# Design review: an antibody Fv against a signal recognition particle protein

## Target, site and starting point

The target was a protein annotated as signal recognition particle, from Hyphomicrobiales; the sequence may be one domain of it. The signal recognition particle helps deliver newly made proteins to membranes.

Target sequence: MNKLVMIGMTFLLLGANAQAQDFEMMQLAQNLGDVLASEEPCGLTYDQDAIAAFIADKVPADDMGFNSDLSTMTMGASYMFANMSGSQKTAHCAQTERVAKSYGFIQ

The binder was an antibody Fv, a VH and a VL domain, with residues numbered sequentially along each chain.

Starting design: VH: EVQLVESGGGVVQPGGSLRLSCAASGFPFEFFMMSWIRQAPGKGLEWVSGISFGRGIGYYRDSVKGRFTISRDNSRKTLYLQMNSLRAEDTAVYYCARQMQGLFFPPFLSYWGQGTTVTVSS VL: DIVMTQTPLSLPVTPGEPASISCRSNQDLTAEFFGFYLEWYLQKPGQSPRLLIYKVSYRASGVPDRFSGSGAGTDFTLRISRVEAEDVGVYYCMQRKKAPPTFGQGTKVDIK

The predicted pose of the binder on its target:
Amino acid sequence: MNKLVMIGMTFLLLGANAQAQDFEMMQLAQNLGDVLASEEPCGLTYDQDAIAAFIADKVPADDMGFNSDLSTMTMGASYMFANMSGSQKTAHCAQTERVAKSYGFIQ
Amino acid sequence: EVQLVESGGGVVQPGGSLRLSCAASGFPFEFFMMSWIRQAPGKGLEWVSGISFGRGIGYYRDSVKGRFTISRDNSRKTLYLQMNSLRAEDTAVYYCARQMQGLFFPPFLSYWGQGTTVTVSS
Amino acid sequence: DIVMTQTPLSLPVTPGEPASISCRSNQDLTAEFFGFYLEWYLQKPGQSPRLLIYKVSYRASGVPDRFSGSGAGTDFTLRISRVEAEDVGVYYCMQRKKAPPTFGQGTKVDIK
Repeated sequence: MNKLVMIGMTFLLLGANAQAQDFEMMQLAQNLGDVLASEEPCGLTYDQDAIAAFIADKVPADDMGFNSDLSTMTMGASYMFANMSGSQKTAHCAQTERVAKSYGFIQ
Repeated sequence: EVQLVESGGGVVQPGGSLRLSCAASGFPFEFFMMSWIRQAPGKGLEWVSGISFGRGIGYYRDSVKGRFTISRDNSRKTLYLQMNSLRAEDTAVYYCARQMQGLFFPPFLSYWGQGTTVTVSS
Repeated sequence: DIVMTQTPLSLPVTPGEPASISCRSNQDLTAEFFGFYLEWYLQKPGQSPRLLIYKVSYRASGVPDRFSGSGAGTDFTLRISRVEAEDVGVYYCMQRKKAPPTFGQGTKVDIK
């Protein structure tokens, strides 16, 4: 096996992993945006250092689009929340509290 | 009421091009991820492409990557699929679908259009 | 790509009896928090697909409670407790853990 063949194979594998990683980051931005948008309306108070640590742990340092995706998803989640009935808000906030605890944002 | 209406299907020769459109209404389009799913005659469902919210980053299945381009115009509330270098295996009904916003892995394809038919034949 | 395998591919049923569809993934579908990246869709004859079940076991809005989902890891099941004539169609499982999202081959449910 010459060096060119080995380099070519490595490059192809890295490209596939990058696309899969981007898809997972998009889904994370969506879920996290829902949790963050619900902090104030649900009467929750998150640990800001815990949020930063969660992002540092889950999001690759070279993912330049994550913060923009998160900001957009947070805005969309705020729209959805504003359009909920009182009972829907109550159920949503109960679930948000469970998620926020699971993420370590609250005790 | 959420509505998704696909258009732009037709008959085209191999190597040709088509542009599909999906007109969206009843929701703030720019905050939602969108997908194209296709179904060849007598076959199962196949996810083709998706686009993130906002300005949009496109994702593609390998067999269409480089030939298809997904895009969105948020001011017109319209999703597009530009299909180039079409092949016989691209013959299918193409569905536009909206991803749900929500907590904890919201439903991925919660609203579907009626579909538009693409036929690639000589 | 994650491969989703459904069994059976064809399921003749008698109205009033239970039915069961199996879906197997070649990779673990565990979501880091609260469940698995697994959904079920139904396409009735002549219609667009419709979401039935998400997160393995949560019914979508308007889905009757005779439909239920279960499973973990790589093995998942859709159950219909009492099949009705309106349940005829093709059922698909789908994973959304990794790009590209992939569907099973479909299970065609028909009346005997």

Every structure and every outcome below was computed by a prediction model; none was measured in a laboratory.

The site was mostly helical. The target offered a greasy surface that included Phe23, Met26, Met73, Met75 and Met80, with polar and acidic residues such as Gln30, Asp34 and Asp69 around it. In the starting model, VH made most of the contacts. Its CDR-H1 met target Met75, Gly76 and Tyr79, its CDR-H2 met Met26, Asp69, Thr72 and Met73, and its long CDR-H3 ran from Phe23 to Val99. VL contributed at the edges, near target Phe23, Gln27 and Ser102.

## Trial 1: VL p.Ala99Asp

Think of VL p.Ala99Asp, in CDR-L3, as a predicted neutral edit for binding. The parent sequence stayed as it was. Ala99 had packed against target Phe23. Asp99 kept that contact and added a hydrogen bond to target Gln19, while VH Pro106 lost Gln30 and VL Phe33 lost Tyr103. The gain and the losses may have offset each other.

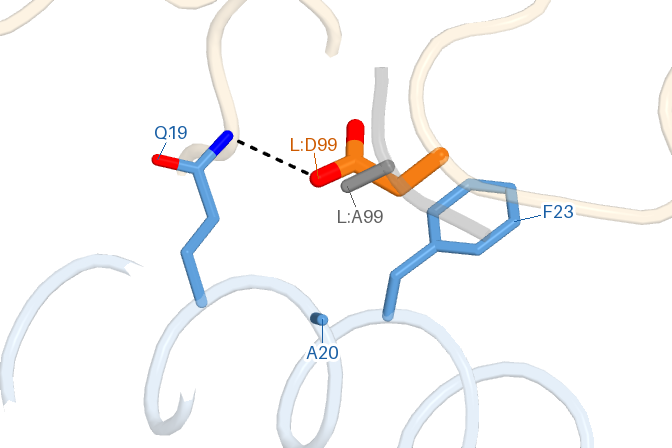
Close-up of VL p.Ala99Asp near target Gln19, Ala20 and Phe23, with the old side chain gray, the new one orange and the target's residues blue. The close-ups each come from a single predicted structure, whose polar contacts are dashed; some don't hold up in repeat predictions, and the text doesn't count them.

## Trial 2: VL p.Phe34Tyr

The interface with the target after VL p.Phe34Tyr, in CDR-L1, was predicted to be about as stable as before, and the parent sequence was kept. Phe34 had rested on target Ser102; Tyr34 rested on Val99 instead. One small contact replaced another, and both side chains are aromatic and similar in size, which probably explains the even result.

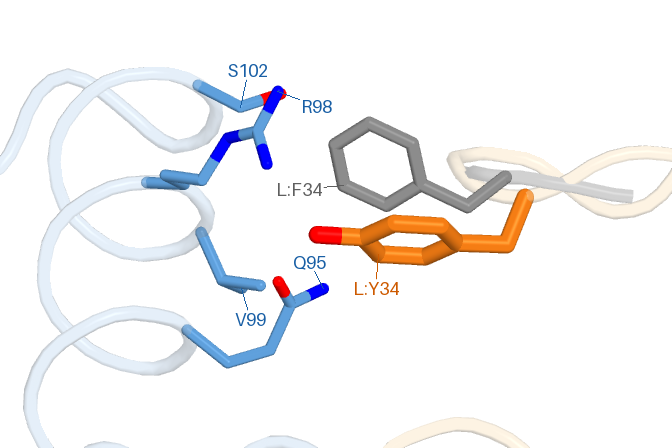
Close-up of VL p.Phe34Tyr near target Gln95, Arg98, Val99 and Ser102.

## Trial 3: VH p.Phe53Ile/p.Gln101Asn

With VH p.Phe53Ile in CDR-H2 and p.Gln101Asn in CDR-H3, the binder was predicted to rank alongside the parent sequence, which was retained. Ile53 kept target Thr72 and Met73 but lost Asp69. Asn101 left Met73, Gly76 and Met80 for Gln30, where its backbone also formed a hydrogen bond. The whole pose shifted: VH Arg55 gained a salt bridge with target Asp63, while VH Gln99 and VL Arg96 lost hydrogen bonds. With so much rearranged, neither replacement can be judged alone.

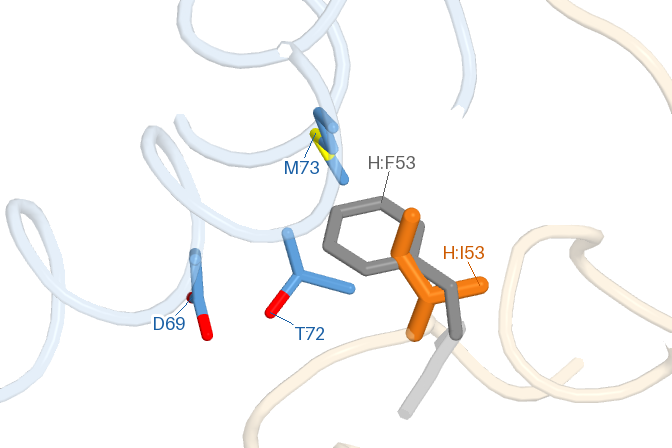
Close-up of VH p.Phe53Ile near target Asp69, Thr72 and Met73.

## Trial 4: VH p.Phe31Leu/p.Leu103Ile

The pair VH p.Phe31Leu, in CDR-H1, and p.Leu103Ile, in CDR-H3, was another predicted neutral edit for binding, and the parent sequence did not change. Leu31 held the same target residues as Phe31, Met75 and Gly76. Ile103 packed on His92 and Gln95, which Leu103 had only grazed. All four side chains are apolar, so the surface probably saw little change in character.

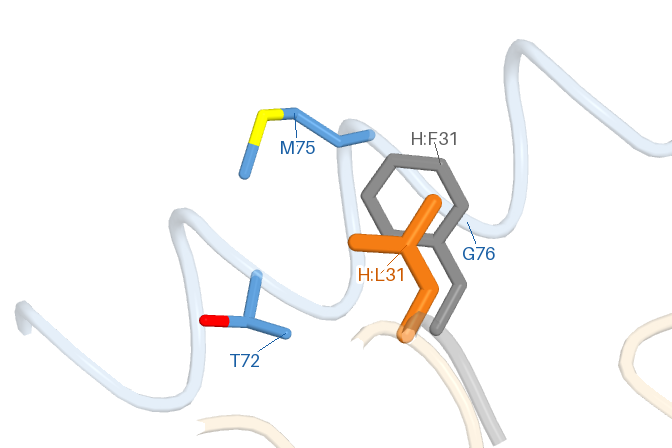
Close-up of VH p.Phe31Leu near target Thr72, Met75 and Gly76.

## Trial 5: VH p.Phe31Tyr / VL p.Arg96Thr

The interface with the target after VH p.Phe31Tyr and VL p.Arg96Thr, the latter in CDR-L3, was predicted to be more stable, and both replacements entered the parent sequence. Tyr31 kept Met75 and Gly76 and added Thr72. Thr96 gave up the hydrogen bonds Arg96 had made to target Gln27. Elsewhere, VH Tyr59 gained a hydrogen bond to the backbone of Asp22, and the backbones of VH Phe104 and VL Phe33 bonded to Asp34 and Gln95. The tyrosine's wider contact may have helped, but the two changes were not separated.

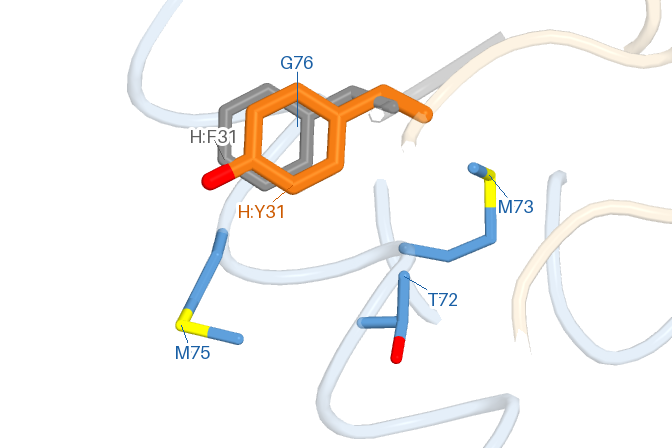
Close-up of VH p.Phe31Tyr near target Thr72, Met73, Met75 and Gly76.

## Trial 6: VL p.Lys97Arg/p.Ala99Val

With VL p.Lys97Arg and p.Ala99Val, both in CDR-L3, the binder was predicted to rank alongside the parent sequence, which stood. Position 97 only grazed target Phe23 and Gln27 before and after, with its positive charge preserved. Val99 kept Phe23 and reached Gln19. These were modest changes at the rim, consistent with a modest effect.

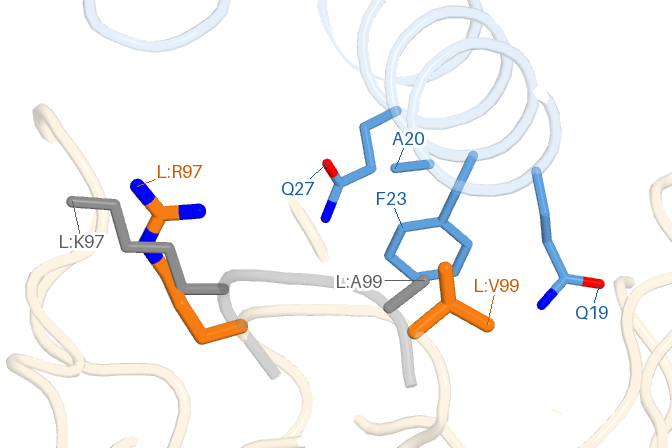
Close-up of VL p.Ala99Val and p.Lys97Arg near target Gln19, Ala20, Phe23 and Gln27.

## Trial 7: VH p.Phe104Leu

VH p.Phe104Leu, in CDR-H3, was a predicted downgrade to binding, so the parent sequence kept Phe104. That phenylalanine had packed among target Asn31, Asp34, Val35, His92, Gln95 and Val99. Leu104 retained Asp34, His92 and Gln95, and the backbone bond to Asp34, but lost Asn31, Val35 and Val99 while picking up Thr96. The smaller side chain, without a ring, probably filled this pocket less well.

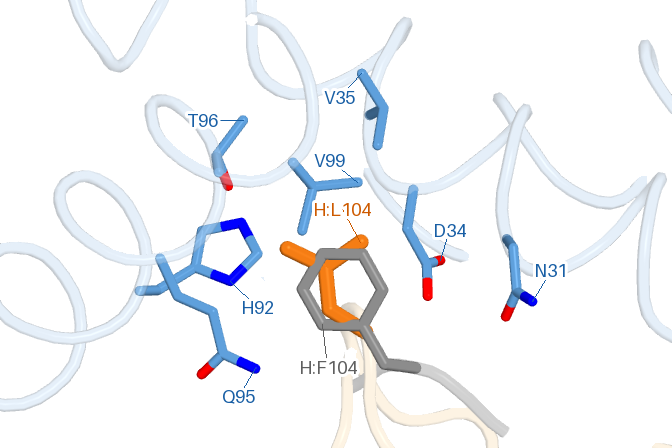
Close-up of VH p.Phe104Leu near target Asn31, Asp34, Val35, His92, Gln95, Thr96 and Val99.

## Trial 8: VH p.Arg55Ser/p.Phe105Ile/p.Pro106Tyr

The interface with the target after VH p.Arg55Ser in CDR-H2, with p.Phe105Ile and p.Pro106Tyr in CDR-H3, was predicted to be about as stable as before; the parent sequence was unchanged. Ser55 lost the salt bridges to target Asp63 and Asp69 but stayed hydrogen-bonded to Asp69. Ile105 lost all steady contact, where Phe105 had met Met26, Gln27 and Gln30. Tyr106 gained Asp34 and Met80. The pose shifted too, so the gains may have covered the losses without showing what each replacement was worth.

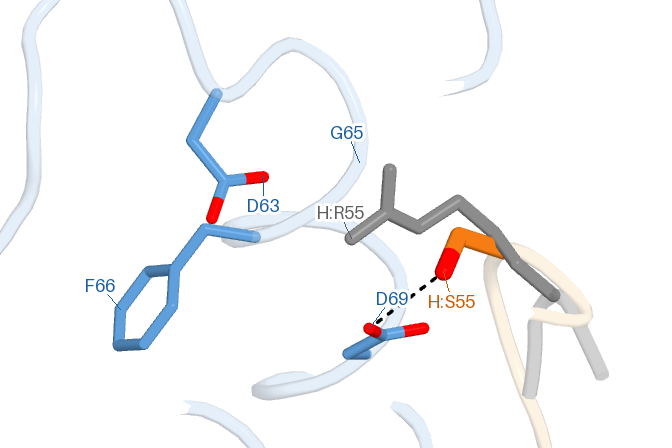
Close-up of VH p.Arg55Ser near target Asp63, Gly65, Phe66 and Asp69.

## Trial 9: VH p.Arg55Pro/p.Tyr59Gly / VL p.Ala99Trp

With VH p.Arg55Pro and p.Tyr59Gly, both in CDR-H2, and VL p.Ala99Trp, the binder was predicted to rank far below the parent sequence, which was retained. Pro55 lost Arg55's salt bridges and every other steady contact. Gly59 has no side chain to replace Tyr59's packing on target Gln19, Asp22, Phe23 and Met26. Trp99 still packed on Phe23 and added Gln19. The losses in CDR-H2 are the likelier cause, though the trial did not divide the blame.

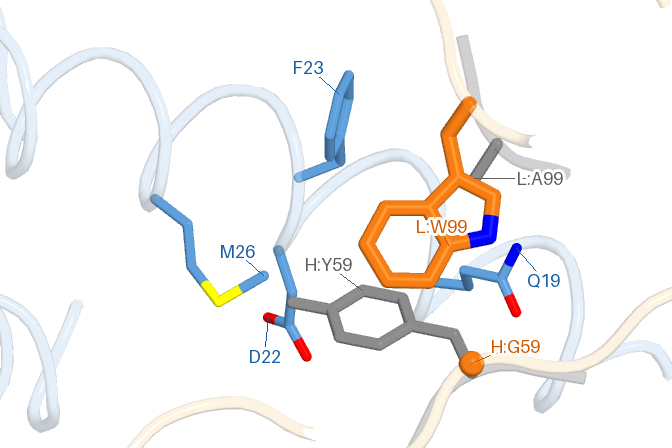
Close-up of VH p.Tyr59Gly and VL p.Ala99Trp near target Gln19, Asp22, Phe23 and Met26.

## Trial 10: VH p.Tyr59Asn

On its own, VH p.Tyr59Asn was a predicted downgrade to binding, and Tyr59 stayed in the parent sequence. Asn59 only grazed target Gln19, Phe23 and Met26, and the hydrogen bond to the backbone of Asp22 was gone. VH Phe104 also lost its contacts with Asp34. Asparagine is polar but small and has no aromatic ring, which probably left it a poor substitute here.

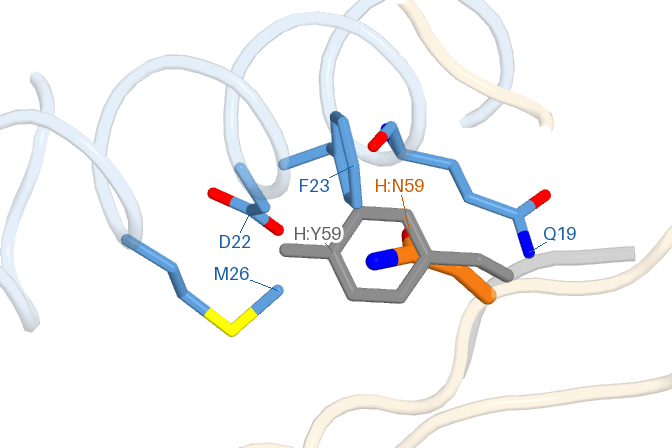
Close-up of VH p.Tyr59Asn near target Gln19, Asp22, Phe23 and Met26.

## Trial 11: VH p.Phe104Leu / VL p.Ala31Asn

The interface with the target after VH p.Phe104Leu and VL p.Ala31Asn, in CDR-L1, was predicted to be less stable, and neither replacement was carried forward. VL position 31 made no steady contact before or after. Leu104 again lost part of the phenylalanine's packing, this time target Asn31, Val35 and His92, and the backbone of VL Phe33 lost its bond to Gln95. The smaller side chain at VH 104 is a plausible reason, in line with the same replacement tried alone on this parent.

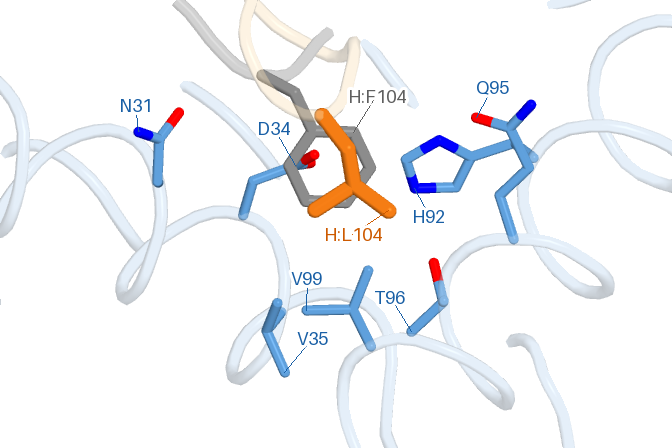
Close-up of VH p.Phe104Leu near target Asn31, Asp34, Val35, His92, Gln95, Thr96 and Val99.

## Trial 12: VH p.Pro28Phe/p.Gln101Ile

With VH p.Pro28Phe in CDR-H1 and p.Gln101Ile in CDR-H3, the binder was predicted to rank below the parent sequence, which was kept. Phe28 packed on target Tyr79, as Pro28 had. Ile101 touched Met73, Gly76 and Met80, more than Gln101 had in this parent. The one listed loss was the backbone bond from VL Phe33 to Gln95. The contacts do not really explain the result.

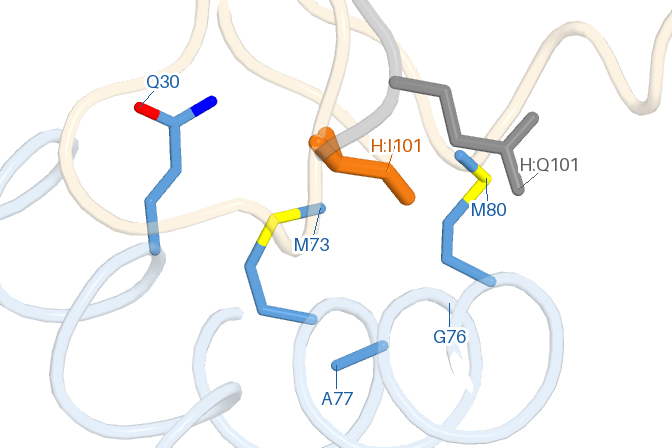
Close-up of VH p.Gln101Ile, with the old binder laid onto the new pose, near target Gln30, Met73, Gly76, Ala77 and Met80.

## Trial 13: VH p.Tyr31Lys/p.Arg55Trp

The pair VH p.Tyr31Lys and p.Arg55Trp was a large predicted downgrade to binding, and the parent sequence was untouched. Tyr31 had packed on target Thr72, Met75 and Gly76, and Arg55 had paired with Asp63 and Asp69. The model found no reliable placement for the new version, so its contacts cannot be read. Lysine puts a charge beside a methionine, and tryptophan removes one beside two aspartates; either could have hurt.

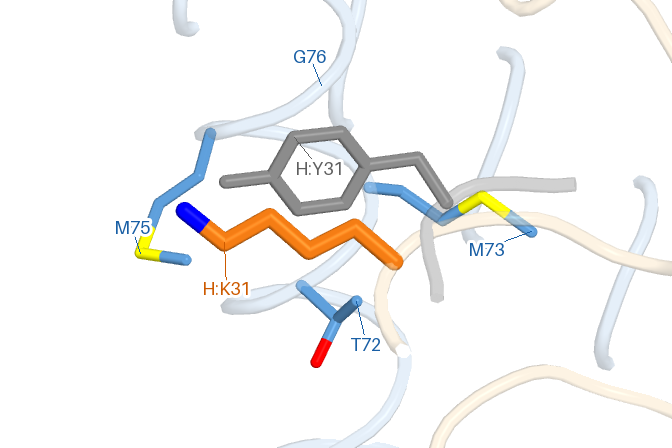
Close-up of VH p.Tyr31Lys near target Thr72, Met73, Met75 and Gly76.

## Trial 14: VH p.Met100Tyr/p.Gln101Phe

The interface with the target after VH p.Met100Tyr and p.Gln101Phe, neighbors in CDR-H3, was predicted to be more stable, and both joined the parent sequence. Met100 had made no steady contact; Tyr100 packed on target Gln30 and Met80 and hydrogen-bonded to Asp34. Phe101 exchanged Met80 for Phe23, Met26, Gln27 and Gln30. The pose shifted, and VH Tyr59 lost its bond to Asp22. Two aromatic side chains on a greasy surface probably outweighed that, though their shares are unknown.

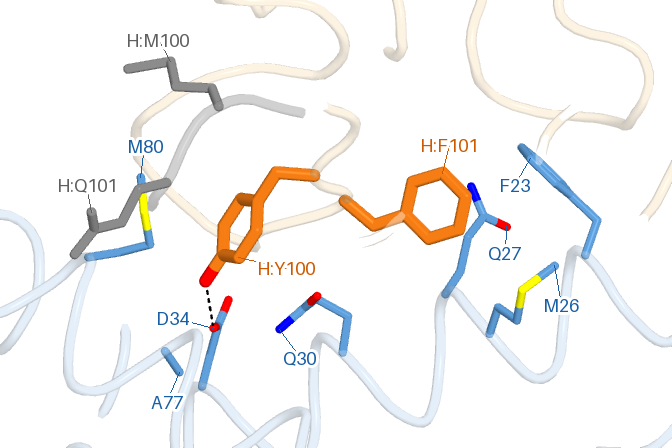
Close-up of VH p.Gln101Phe and p.Met100Tyr, with the old binder laid onto the new pose, near target Phe23, Met26, Gln27, Gln30, Asp34, Ala77 and Met80.

## Trial 15: VH p.Phe104Leu

With VH p.Phe104Leu made in this newer parent, the binder was predicted to rank alongside the parent sequence, which retained Phe104. Here the phenylalanine had packed on target Asp34, His92, Gln95 and Thr96. Leu104 kept the first three and exchanged Thr96 for Val35. So little packing changed that an even result seems reasonable; the cost of leucine appeared to depend on the surrounding loop.

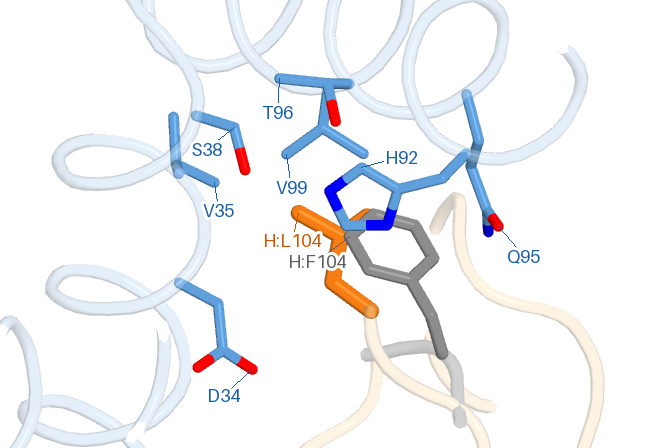
Close-up of VH p.Phe104Leu near target Asp34, Val35, Ser38, His92, Gln95, Thr96 and Val99.

## Trial 16: VH p.Phe53Pro

VH p.Phe53Pro, a single replacement in CDR-H2, was a predicted upgrade to binding and became part of the parent sequence. Pro53 kept target Thr72 and Met73 but gave up Asp69. Around it, the backbone of VH Arg55 bonded to Asp69, VH Phe32 reached Gly76 and VH Ile57 reached Met26. A smaller apolar side chain may have suited this spot by leaving Asp69 to the arginine.

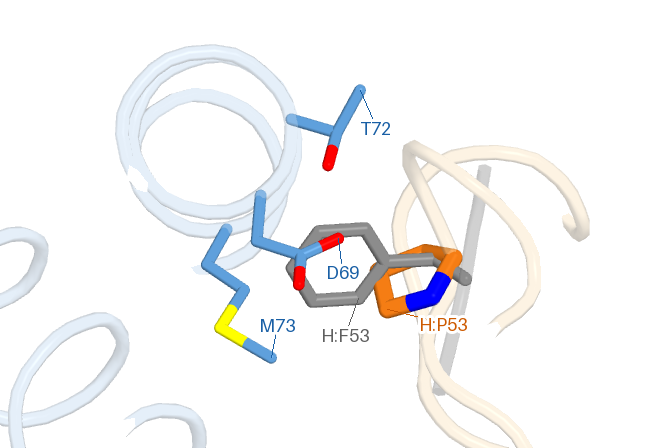
Close-up of VH p.Phe53Pro near target Asp69, Thr72 and Met73.

## Trial 17: VH p.Met33Phe / VL p.Gly35Ile/p.Lys97Arg

The interface with the target after VH p.Met33Phe in CDR-H1, VL p.Gly35Ile in CDR-L1 and VL p.Lys97Arg in CDR-L3 was predicted to be more stable, and all three were carried forward. Phe33 kept target Met26 but lost Met73. Ile35 made no steady contact, and Arg97 only grazed the target. VH Tyr59 regained its hydrogen bond to the backbone of Asp22, while VH Ser52, Ile57 and Tyr59 left Met26. The contacts do not show which replacement mattered.

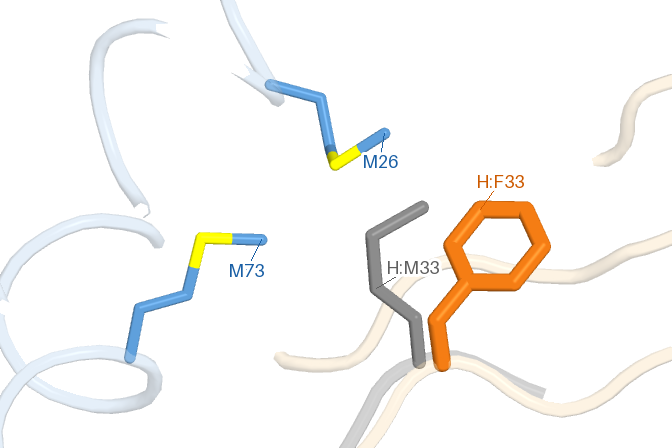
Close-up of VH p.Met33Phe near target Met26 and Met73.

## The final design

The last parent sequence was the best overall, and was predicted to bind far better than the starting design. It carried VH p.Phe31Tyr/p.Met33Phe/p.Phe53Pro/p.Met100Tyr/p.Gln101Phe and VL p.Gly35Ile/p.Arg96Thr/p.Lys97Arg.

Final design: VH: EVQLVESGGGVVQPGGSLRLSCAASGFPFEYFFMSWIRQAPGKGLEWVSGISPGRGIGYYRDSVKGRFTISRDNSRKTLYLQMNSLRAEDTAVYYCARQYFGLFFPPFLSYWGQGTTVTVSS VL: DIVMTQTPLSLPVTPGEPASISCRSNQDLTAEFFIFYLEWYLQKPGQSPRLLIYKVSYRASGVPDRFSGSGAGTDFTLRISRVEAEDVGVYYCMQTRKAPPTFGQGTKVDIK

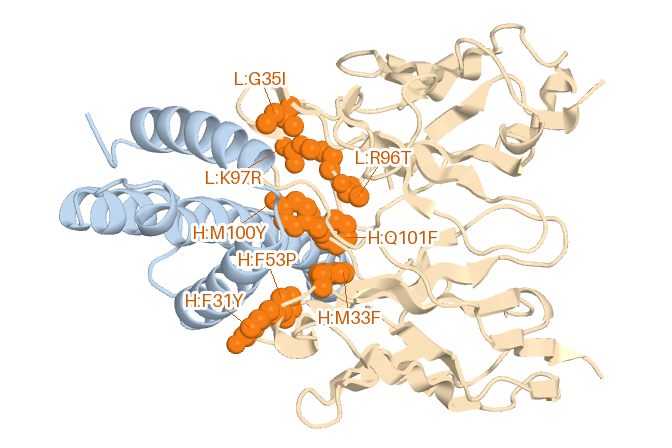
The whole final complex, with the target pale blue, the binder pale orange and the side chains that differ from the start shown as orange spheres.

## What this target wants from a binder

The predictions favor a VH-led interface that sets aromatic and other apolar side chains against the target's methionines and Phe23, with a few polar contacts at the edges. VH 59 gave the clearest lesson. Tyrosine there packed on target Gln19, Asp22 and Phe23 and bonded to the backbone of Asp22; asparagine alone was predicted to be worse, and glycine appeared in a far worse combination.

CDR-H3 favored bulk. Tyr100 and Phe101 came in together with a predicted gain, so they are best kept as a pair. At VH 101, asparagine was neutral and isoleucine fell in a losing pair, each alongside another change. Phe104 is the safer choice near target Asp34, His92 and Gln95, although leucine cost nothing in the later parent.

In CDR-H1, VH 31 favored an uncharged side chain against target Met75 and Gly76: leucine was tolerated and tyrosine arrived with a gain, each in a pair. Lysine is best avoided, with the caution that it was tested beside a change at Arg55. At VH 53, compact and apolar suited target Thr72 and Met73, and proline earned its predicted gain alone.

VH 55 favored arginine, opposite target Asp63 and Asp69. Serine was tolerated in a mixed set, but proline and tryptophan both appeared in far worse combinations. VL looked more forgiving: position 99 accepted aspartate alone and valine beside another change, and position 34 accepted tyrosine. Effort is therefore better spent on VH, changing one position at a time wherever a pair or trio left the credit undecided.